The target is a PASTA domain-containing protein from Arthrobacter, possibly a single domain of it: MAAAAPTAAAIIPATAVIPANVVGMNAEALDDELSLLGFKKVIYNSDTGKTVLLLSNWTVTGIDNAGAEQAVDKAVVVHVTK

The starting binder is a nanobody of 121 residues: QVQLQESGGGLEQPGGSLRLSCATSGVTSPILSQGWYRQAPGKQRELVATFILDEPPEYADFVEGRFTISRDNAKNTVYLQMNGLRPEDTAVYYCHALIAYGNEHSAMKYWGQGTQVTVSS

Computed backbone of the complex, before any changes:
């Protein structure tokens, strides 16, 4: 695909692909992976209603927009259980 | 917006000491946990020490009493006093915070950019 060179200075946020196949991971391990990918904001939603105090105690039950390319400055939503 | 800024890293000799600081700004919700992780080249990021709410801090076993986490709530700053440094303590040290978000059972994780600690003879 041919792309024209940019004619103006534009700042395009970096993007990364939200990991798929994350169900069952330790939430801390997933947080590390998301950080390495460059994601800057991660929200952890508790499936049990208990407060998420320490990620290493939680297991991932899902991640929103799995497999989608997303700007790294947009929040990633991870669902977790104990 | 919440920002975490680490400082205090550097080069030290074995047995030496460093004090890391993490200044936190923009916090408008309760801090659920905050503390320090580290990541050495080729290794997974690992917990070093953390506060969880108002409870006594937790330390990783490898700390072996050499590091002390503290905080100054008036300055929104968390410290890691590192004594008895060893070459295996060489890593990037990250501060982190888990802050309540939106509803009572959601939290947002924040990381600092990291500060390098290098211990070599």

The site centres on a target strand running from Lys41 to Ser46. A loop follows, carrying Thr51 and the hydrophobic Val52, Leu53 and Leu54, with Leu55 just beyond. A helix supplies Glu28, Asp31, Asp32 and Ser35. Numbering is sequential along each chain and follows no antibody scheme. All structures and binding outcomes here are predictions, with no experimental measurements behind them.

What happens when the first round combines L32F in CDR1 with Y101R and S106P in CDR3? Predicted affinity falls sharply. In the starting binder, Leu32 rests against target Thr51 and Leu53, Tyr101 lies on target Ile43, and Ser106 hydrogen-bonds to target Asn45. The variant cannot be placed reliably, and no single substitution can be blamed. The starting design remains the current lead.

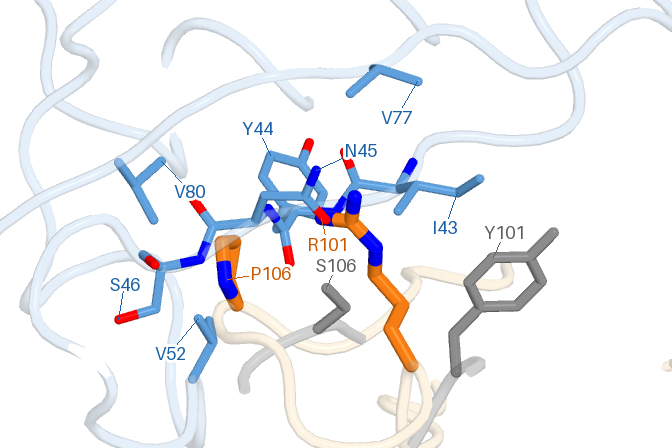
S106P and Y101R are overlaid on the earlier pose near target Ile43, Tyr44 and Asn45, with old side chains gray, new ones orange and target residues blue. Throughout, dashed lines are the polar contacts of just the one model drawn; a bond that most other predictions lack is treated as absent in the text.

How does a charge reversal in CDR3, K109E, fare? It is predicted to weaken binding greatly. Lys109 forms a salt bridge with target Asp31, pairs its backbone with target Val42 and leans on target Tyr44. Glutamate yields no dependable pose, plausibly because it puts a negative charge beside an acidic helix.

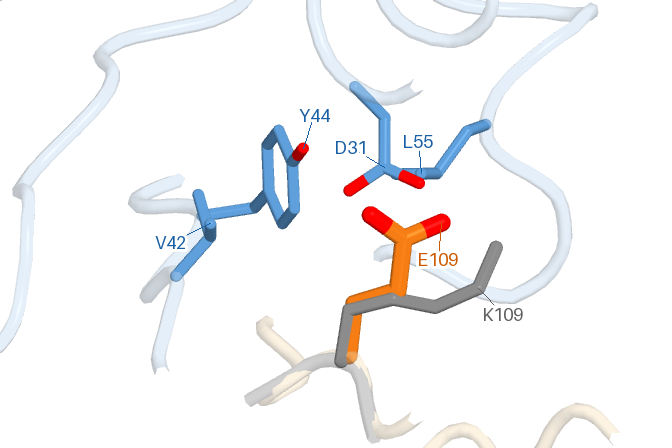
K109E is overlaid on the earlier pose beside target Asp31, Val42 and Tyr44.

What does A107P do in the same loop? Predicted affinity falls. Ala107 makes a backbone hydrogen bond with target Tyr44, part of a strand-like pairing between CDR3 and the target. Proline lacks an amide hydrogen and restricts the backbone, which may explain why the variant's placement is uncertain.

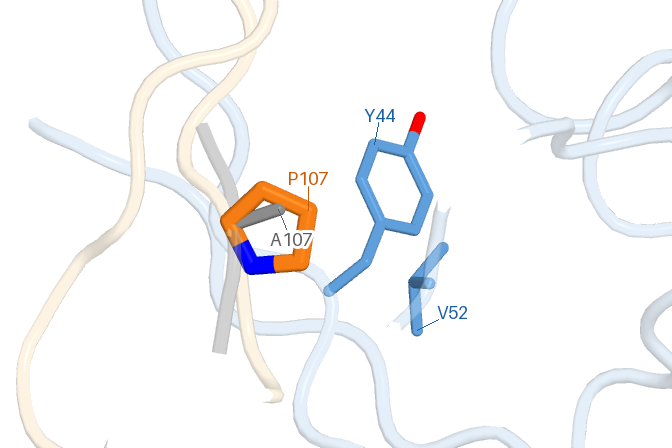
A107P is shown with target Tyr44 and Val52.

And if the substitution is K109R? Predicted affinity rises markedly, and this variant becomes the current lead. Arginine keeps the salt bridge to target Asp31, the backbone bond to Val42 and the contact with Tyr44, and now also packs against target Asp31 and Val42. Its broad guanidinium group seems to fill the space better while preserving the positive charge.

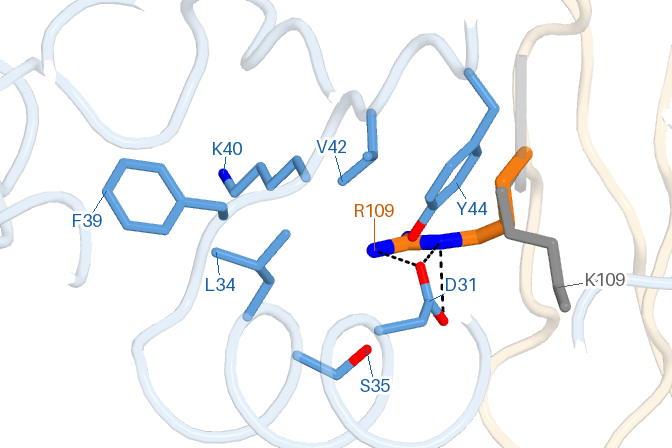
K109R is shown among target Asp31, Ser35, Val42 and Tyr44.

How does the design respond to L98Y, near the start of CDR3? The substitution is predicted to weaken binding severely. Leu98 sits against target Val52, Leu53 and Leu55, whereas tyrosine leaves no trustworthy pose. A rigid ring with a polar tip probably fits this aliphatic patch poorly.

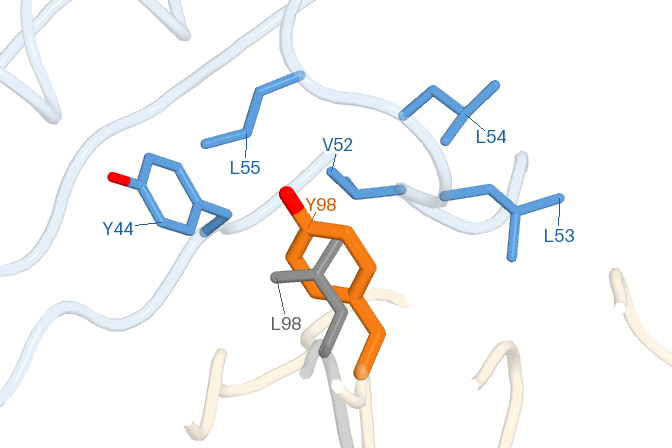
L98Y appears beside target Val52, Leu53 and Leu55.

What follows from S33G in CDR1? Predicted affinity falls steeply. Ser33 hydrogen-bonds to the backbone of target Leu53, but glycine makes no lasting contact, and the backbone bond between binder Arg109 and target Val42 disappears too. Removing the side chain may both release the target loop and loosen CDR1.

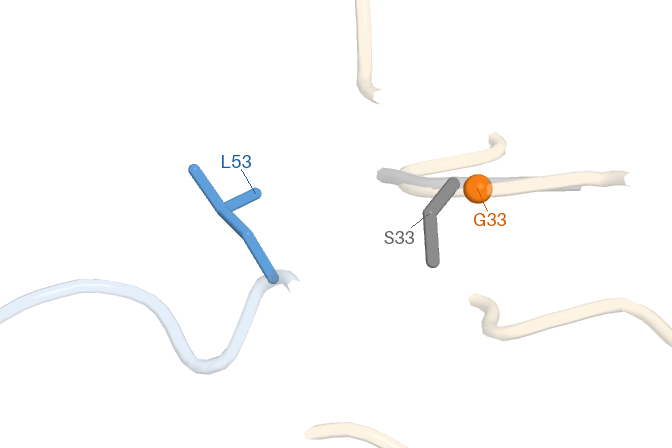
S33G is shown with target Leu53.

Where does A107M take the design? To a large fall in predicted affinity. Methionine keeps alanine's backbone bond to target Tyr44 and adds packing against target Tyr44, Thr51 and Val52. However, binder Glu104 loses its backbone hydrogen bond to target Thr51, suggesting that the extra bulk displaces the neighbouring part of CDR3.

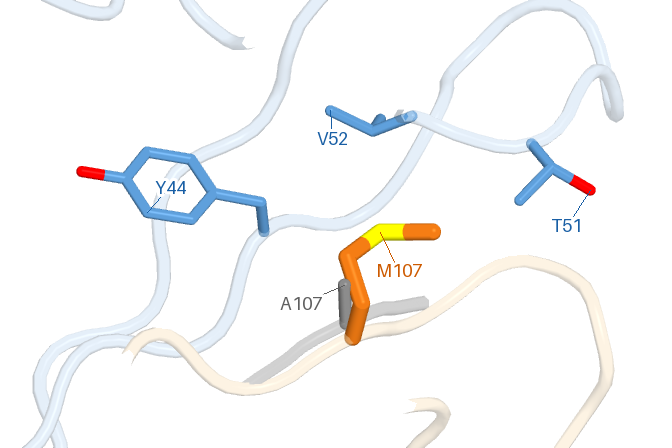
A107M appears with target Tyr44, Thr51 and Val52.

What about H105S, also in CDR3? This is predicted to strengthen binding, and it joins K109R in the current lead. Serine retains the backbone pairing with target Ser46 and the contact with target Gly49, though it gives up histidine's hydrogen bond to the Gly49 backbone. Elsewhere, binder Trp111 gains a hydrogen bond to target Ser35. A smaller residue may let the whole loop settle more comfortably.

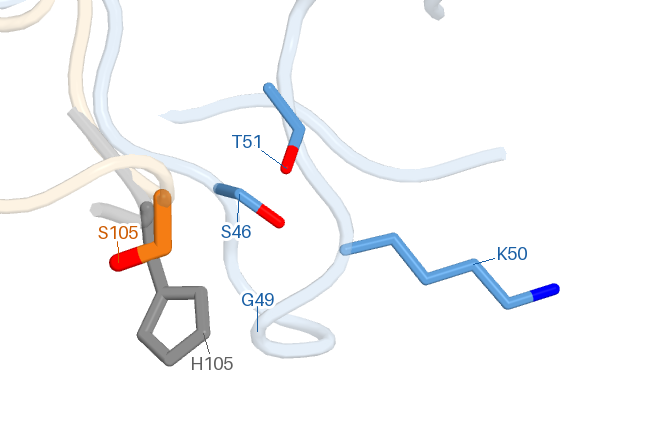
H105S is shown near target Ser46, Gly49, Lys50 and Thr51.

Which way does Y101V move things? Predicted affinity falls. Tyr101 lies against target Ile43, and the shorter valine has no persistent partner. Binder Arg109 gains a salt bridge to target Glu28, but binder Arg45 loses its bridge to target Asp32, and binder Leu98 leaves target Val52 and Leu53. The tyrosine may therefore help set the binder's overall orientation.

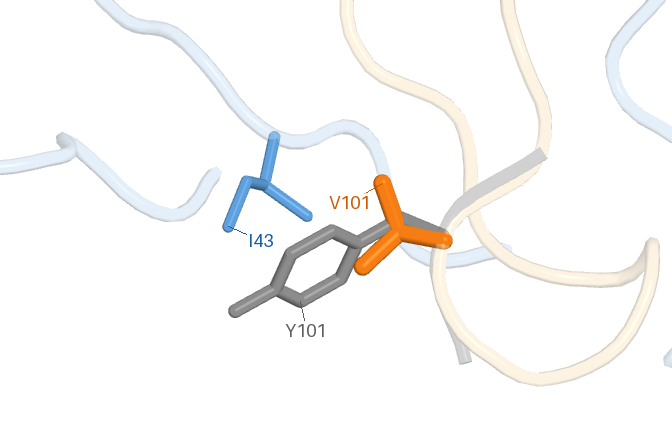
Y101V is shown with target Ile43.

What is the effect of M108W in CDR3? It is predicted to weaken binding by a wide margin. Met108 lies across target Lys41 and Ile43, whose side chains project from the same face of the strand. Tryptophan gives no reliable placement, perhaps because its large ring cannot follow that surface as a flexible chain can.

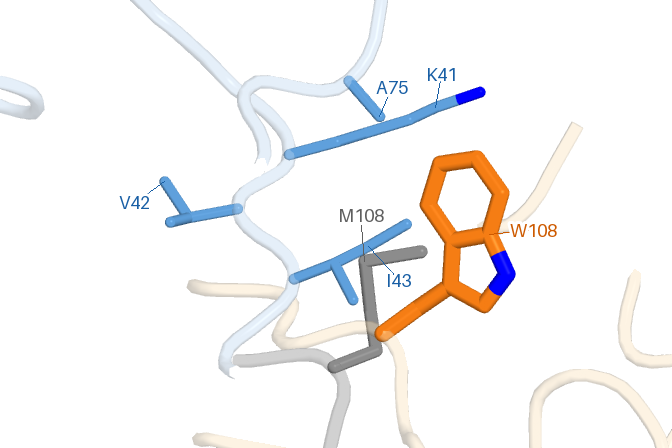
M108W appears with target Lys41, Val42, Ile43 and Ala75.

How does P57T in CDR2 compare? Predicted affinity is essentially unchanged, and the current lead keeps its proline. Neither residue touches the target consistently. The contact between binder Leu53 and target Leu53 is lost, apparently at little cost.

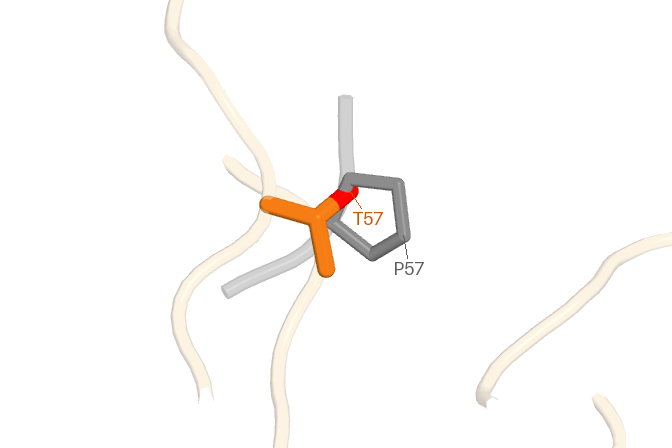
P57T is shown with no target residue close enough to draw.

What comes of a round combining S33T, L53I and L98M, one in each CDR? Predicted affinity rises, and all three enter the current lead. Thr33 packs against target Leu53 where serine makes a hydrogen bond, while binder Ile53 only grazes that residue, a looser contact than leucine's. Met98 keeps target Val52 and Leu55 but lets go of Leu53, and binder Tyr37 no longer packs against target Glu28. These contacts do not readily explain the gain, and the credit belongs to the set.

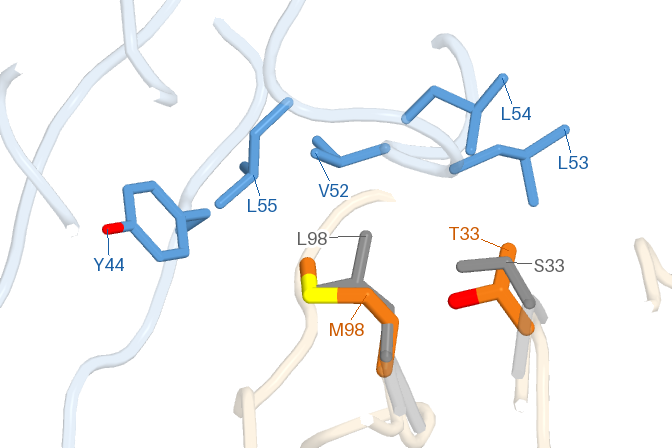
L98M and S33T are shown with target Tyr44, Val52, Leu53, Leu54 and Leu55.

Suppose E58D in CDR2 accompanies Y101V and S106P: what then? Together they are predicted to weaken binding greatly. In the current lead, Glu58 only brushes target Leu54, Tyr101 covers target Ile43, and Ser106 bonds to target Asn45. The variant has no credible pose. Y101V is unfavorable alone and proline could distort the paired CDR3 backbone, but their shares cannot be separated here.

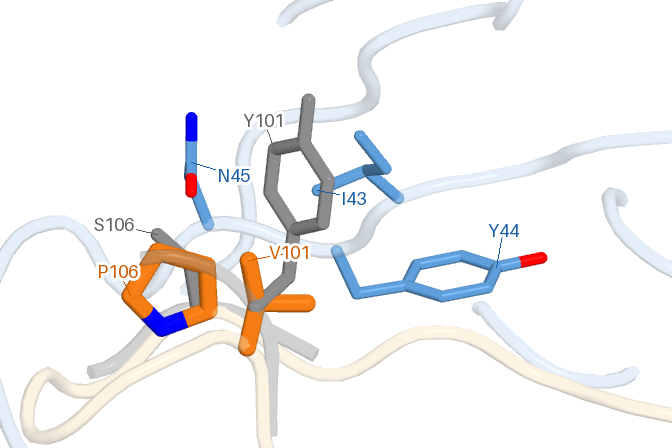
S106P and Y101V appear beside target Ile43, Tyr44 and Asn45.

How do Y101A, E104G and A107L fare together? Predicted affinity falls heavily. The original CDR3 residues engage target Ile43, Thr51 and Tyr44 respectively, and their replacements leave the pose unresolved. A missing ring, a more flexible backbone and crowding at position 107 could each contribute.

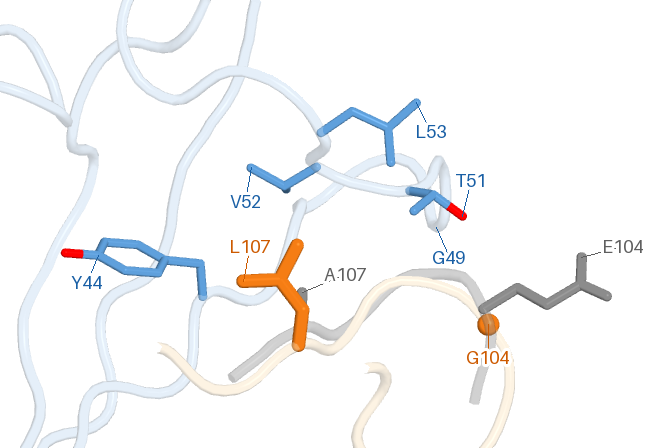
A107L and E104G are shown near target Tyr44, Gly49, Thr51 and Val52.

What does M108F bring? A large fall in predicted affinity. Phenylalanine still meets target Ile43 but loses methionine's contact with target Lys41. Taken with the tryptophan result, this suggests that the surface suits a slender, flexible side chain better than an aromatic one.

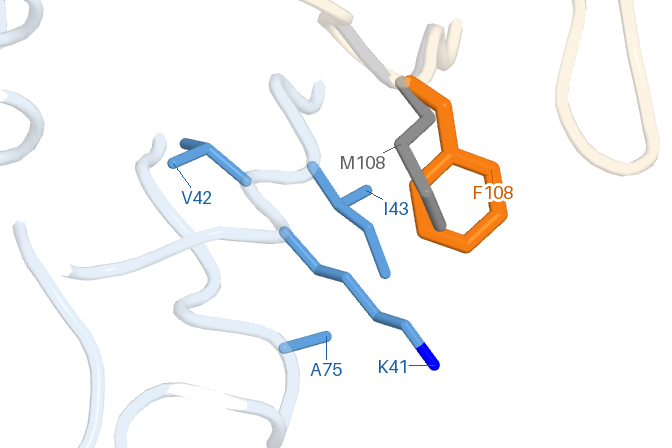
M108F is shown with target Lys41, Val42, Ile43 and Ala75.

How does T50L in CDR2 turn out? It is predicted to weaken binding substantially. Threonine and leucine both merely skim target Leu54, but with leucine, binder Ile52 loses its contact with target Leu53. The cost may be indirect, arising from a shift in CDR2.

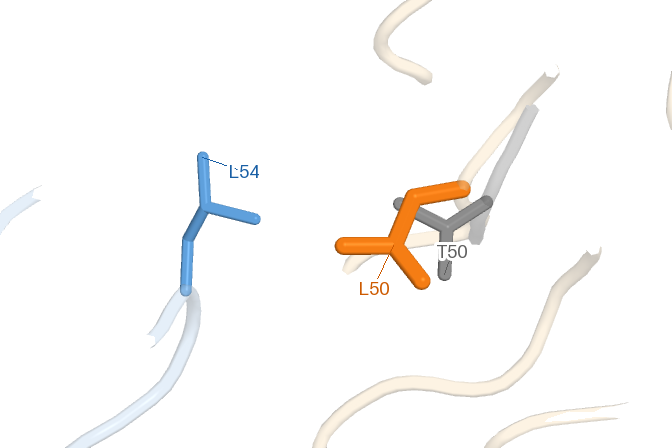
T50L appears beside target Leu54.

What happens two residues along, with I52W? Predicted affinity falls far below that of the current lead. Ile52 nestles against target Leu53 and Leu54, and the tryptophan variant cannot be positioned with confidence. Both side chains are hydrophobic, so size or shape is the likelier problem.

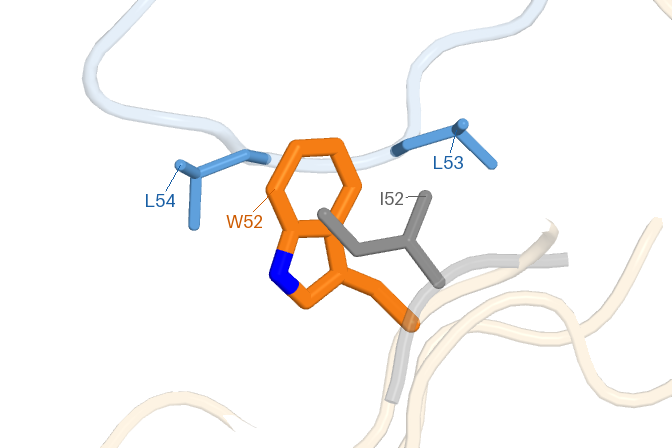
I52W is shown with target Leu53 and Leu54.

What does the branched side chain of A107I do? It is predicted to weaken binding sharply. Isoleucine preserves the backbone bond to target Tyr44 and adds packing against target Tyr44 and Val52, so the contacts alone do not account for the loss. As with methionine, the likely cause is too little room beside the paired backbones.

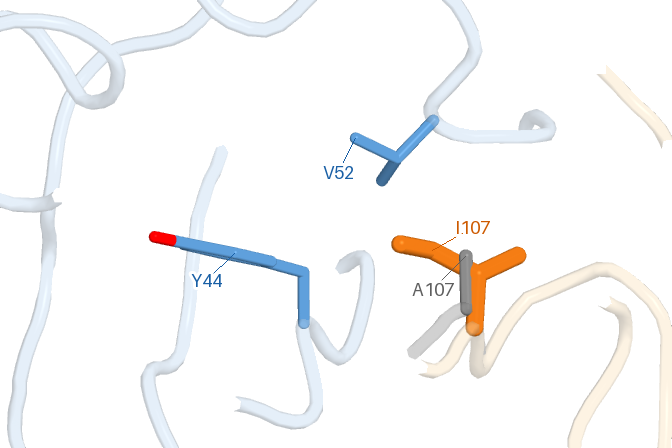
A107I appears with target Tyr44 and Val52.

And how does T50P fare? Predicted affinity falls a long way. Proline packs more closely against target Leu54 than threonine does, and binder Thr33 gains a hydrogen bond to the backbone of target Leu53, but binder Arg45 loses its bond to target Ser35. Both replacements at position 50 disturb contacts elsewhere, suggesting that threonine supports the shape of the binding surface.

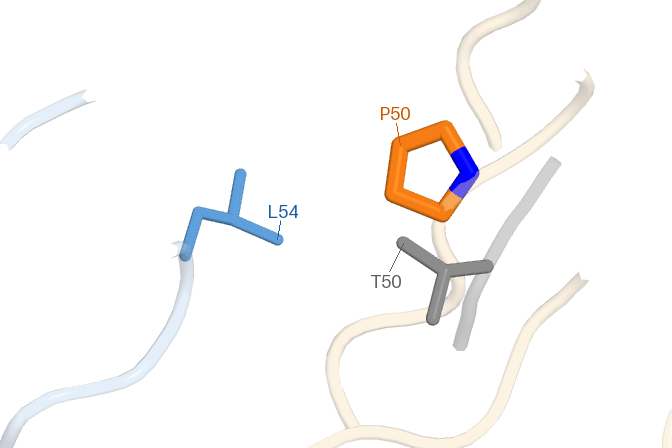
T50P is shown beside target Leu54.

The best design overall carries S33T, L53I, L98M, H105S and K109R. Its interface is modelled with confidence, and its predicted affinity is far above that of the starting nanobody.

Its sequence is: QVQLQESGGGLEQPGGSLRLSCATSGVTSPILTQGWYRQAPGKQRELVATFIIDEPPEYADFVEGRFTISRDNAKNTVYLQMNGLRPEDTAVYYCHAMIAYGNESSAMRYWGQGTQVTVSS

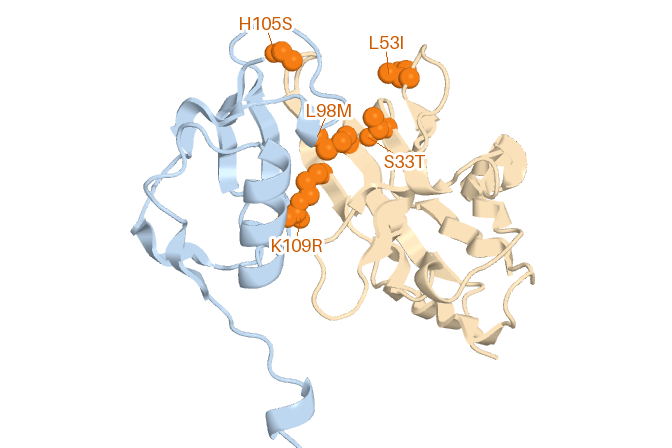
The final complex shows the target in pale blue and the binder in pale orange, with side chains that differ from the start as orange spheres.

What, then, does this target want? The predictions favor a CDR3 that runs along the target strand, with binder positions 105, 107 and 109 pairing through their backbones with target Ser46, Tyr44 and Val42. Small residues suit the first two, serine at 105 and alanine at 107, while arginine at 109 supplies both charge and packing at target Asp31. Alongside them, binder Ser106 bonds to target Asn45, Tyr101 covers target Ile43, and the flexible Met108 spans target Lys41 and Ile43.

Against the target's hydrophobic stretch from Val52 to Leu55, the predictions favor moderately sized, nonaromatic side chains: binder Ile52, plus Thr33 and Met98, whose benefit is seen only together with L53I. The target's acidic helix is met by hydrogen bonds and a salt bridge from the binder's framework residues Tyr37, Arg45 and Trp111, which no round varies.

In the binder, the predictions argue against a negative charge at 109, proline or bulk at 107, aromatic rings at 52, 98 and 108, glycine at 33, valine at 101, and leucine or proline at 50. Added contact does not by itself raise predicted affinity here, and the favored side chains appear to be those that fit without disturbing their neighbours.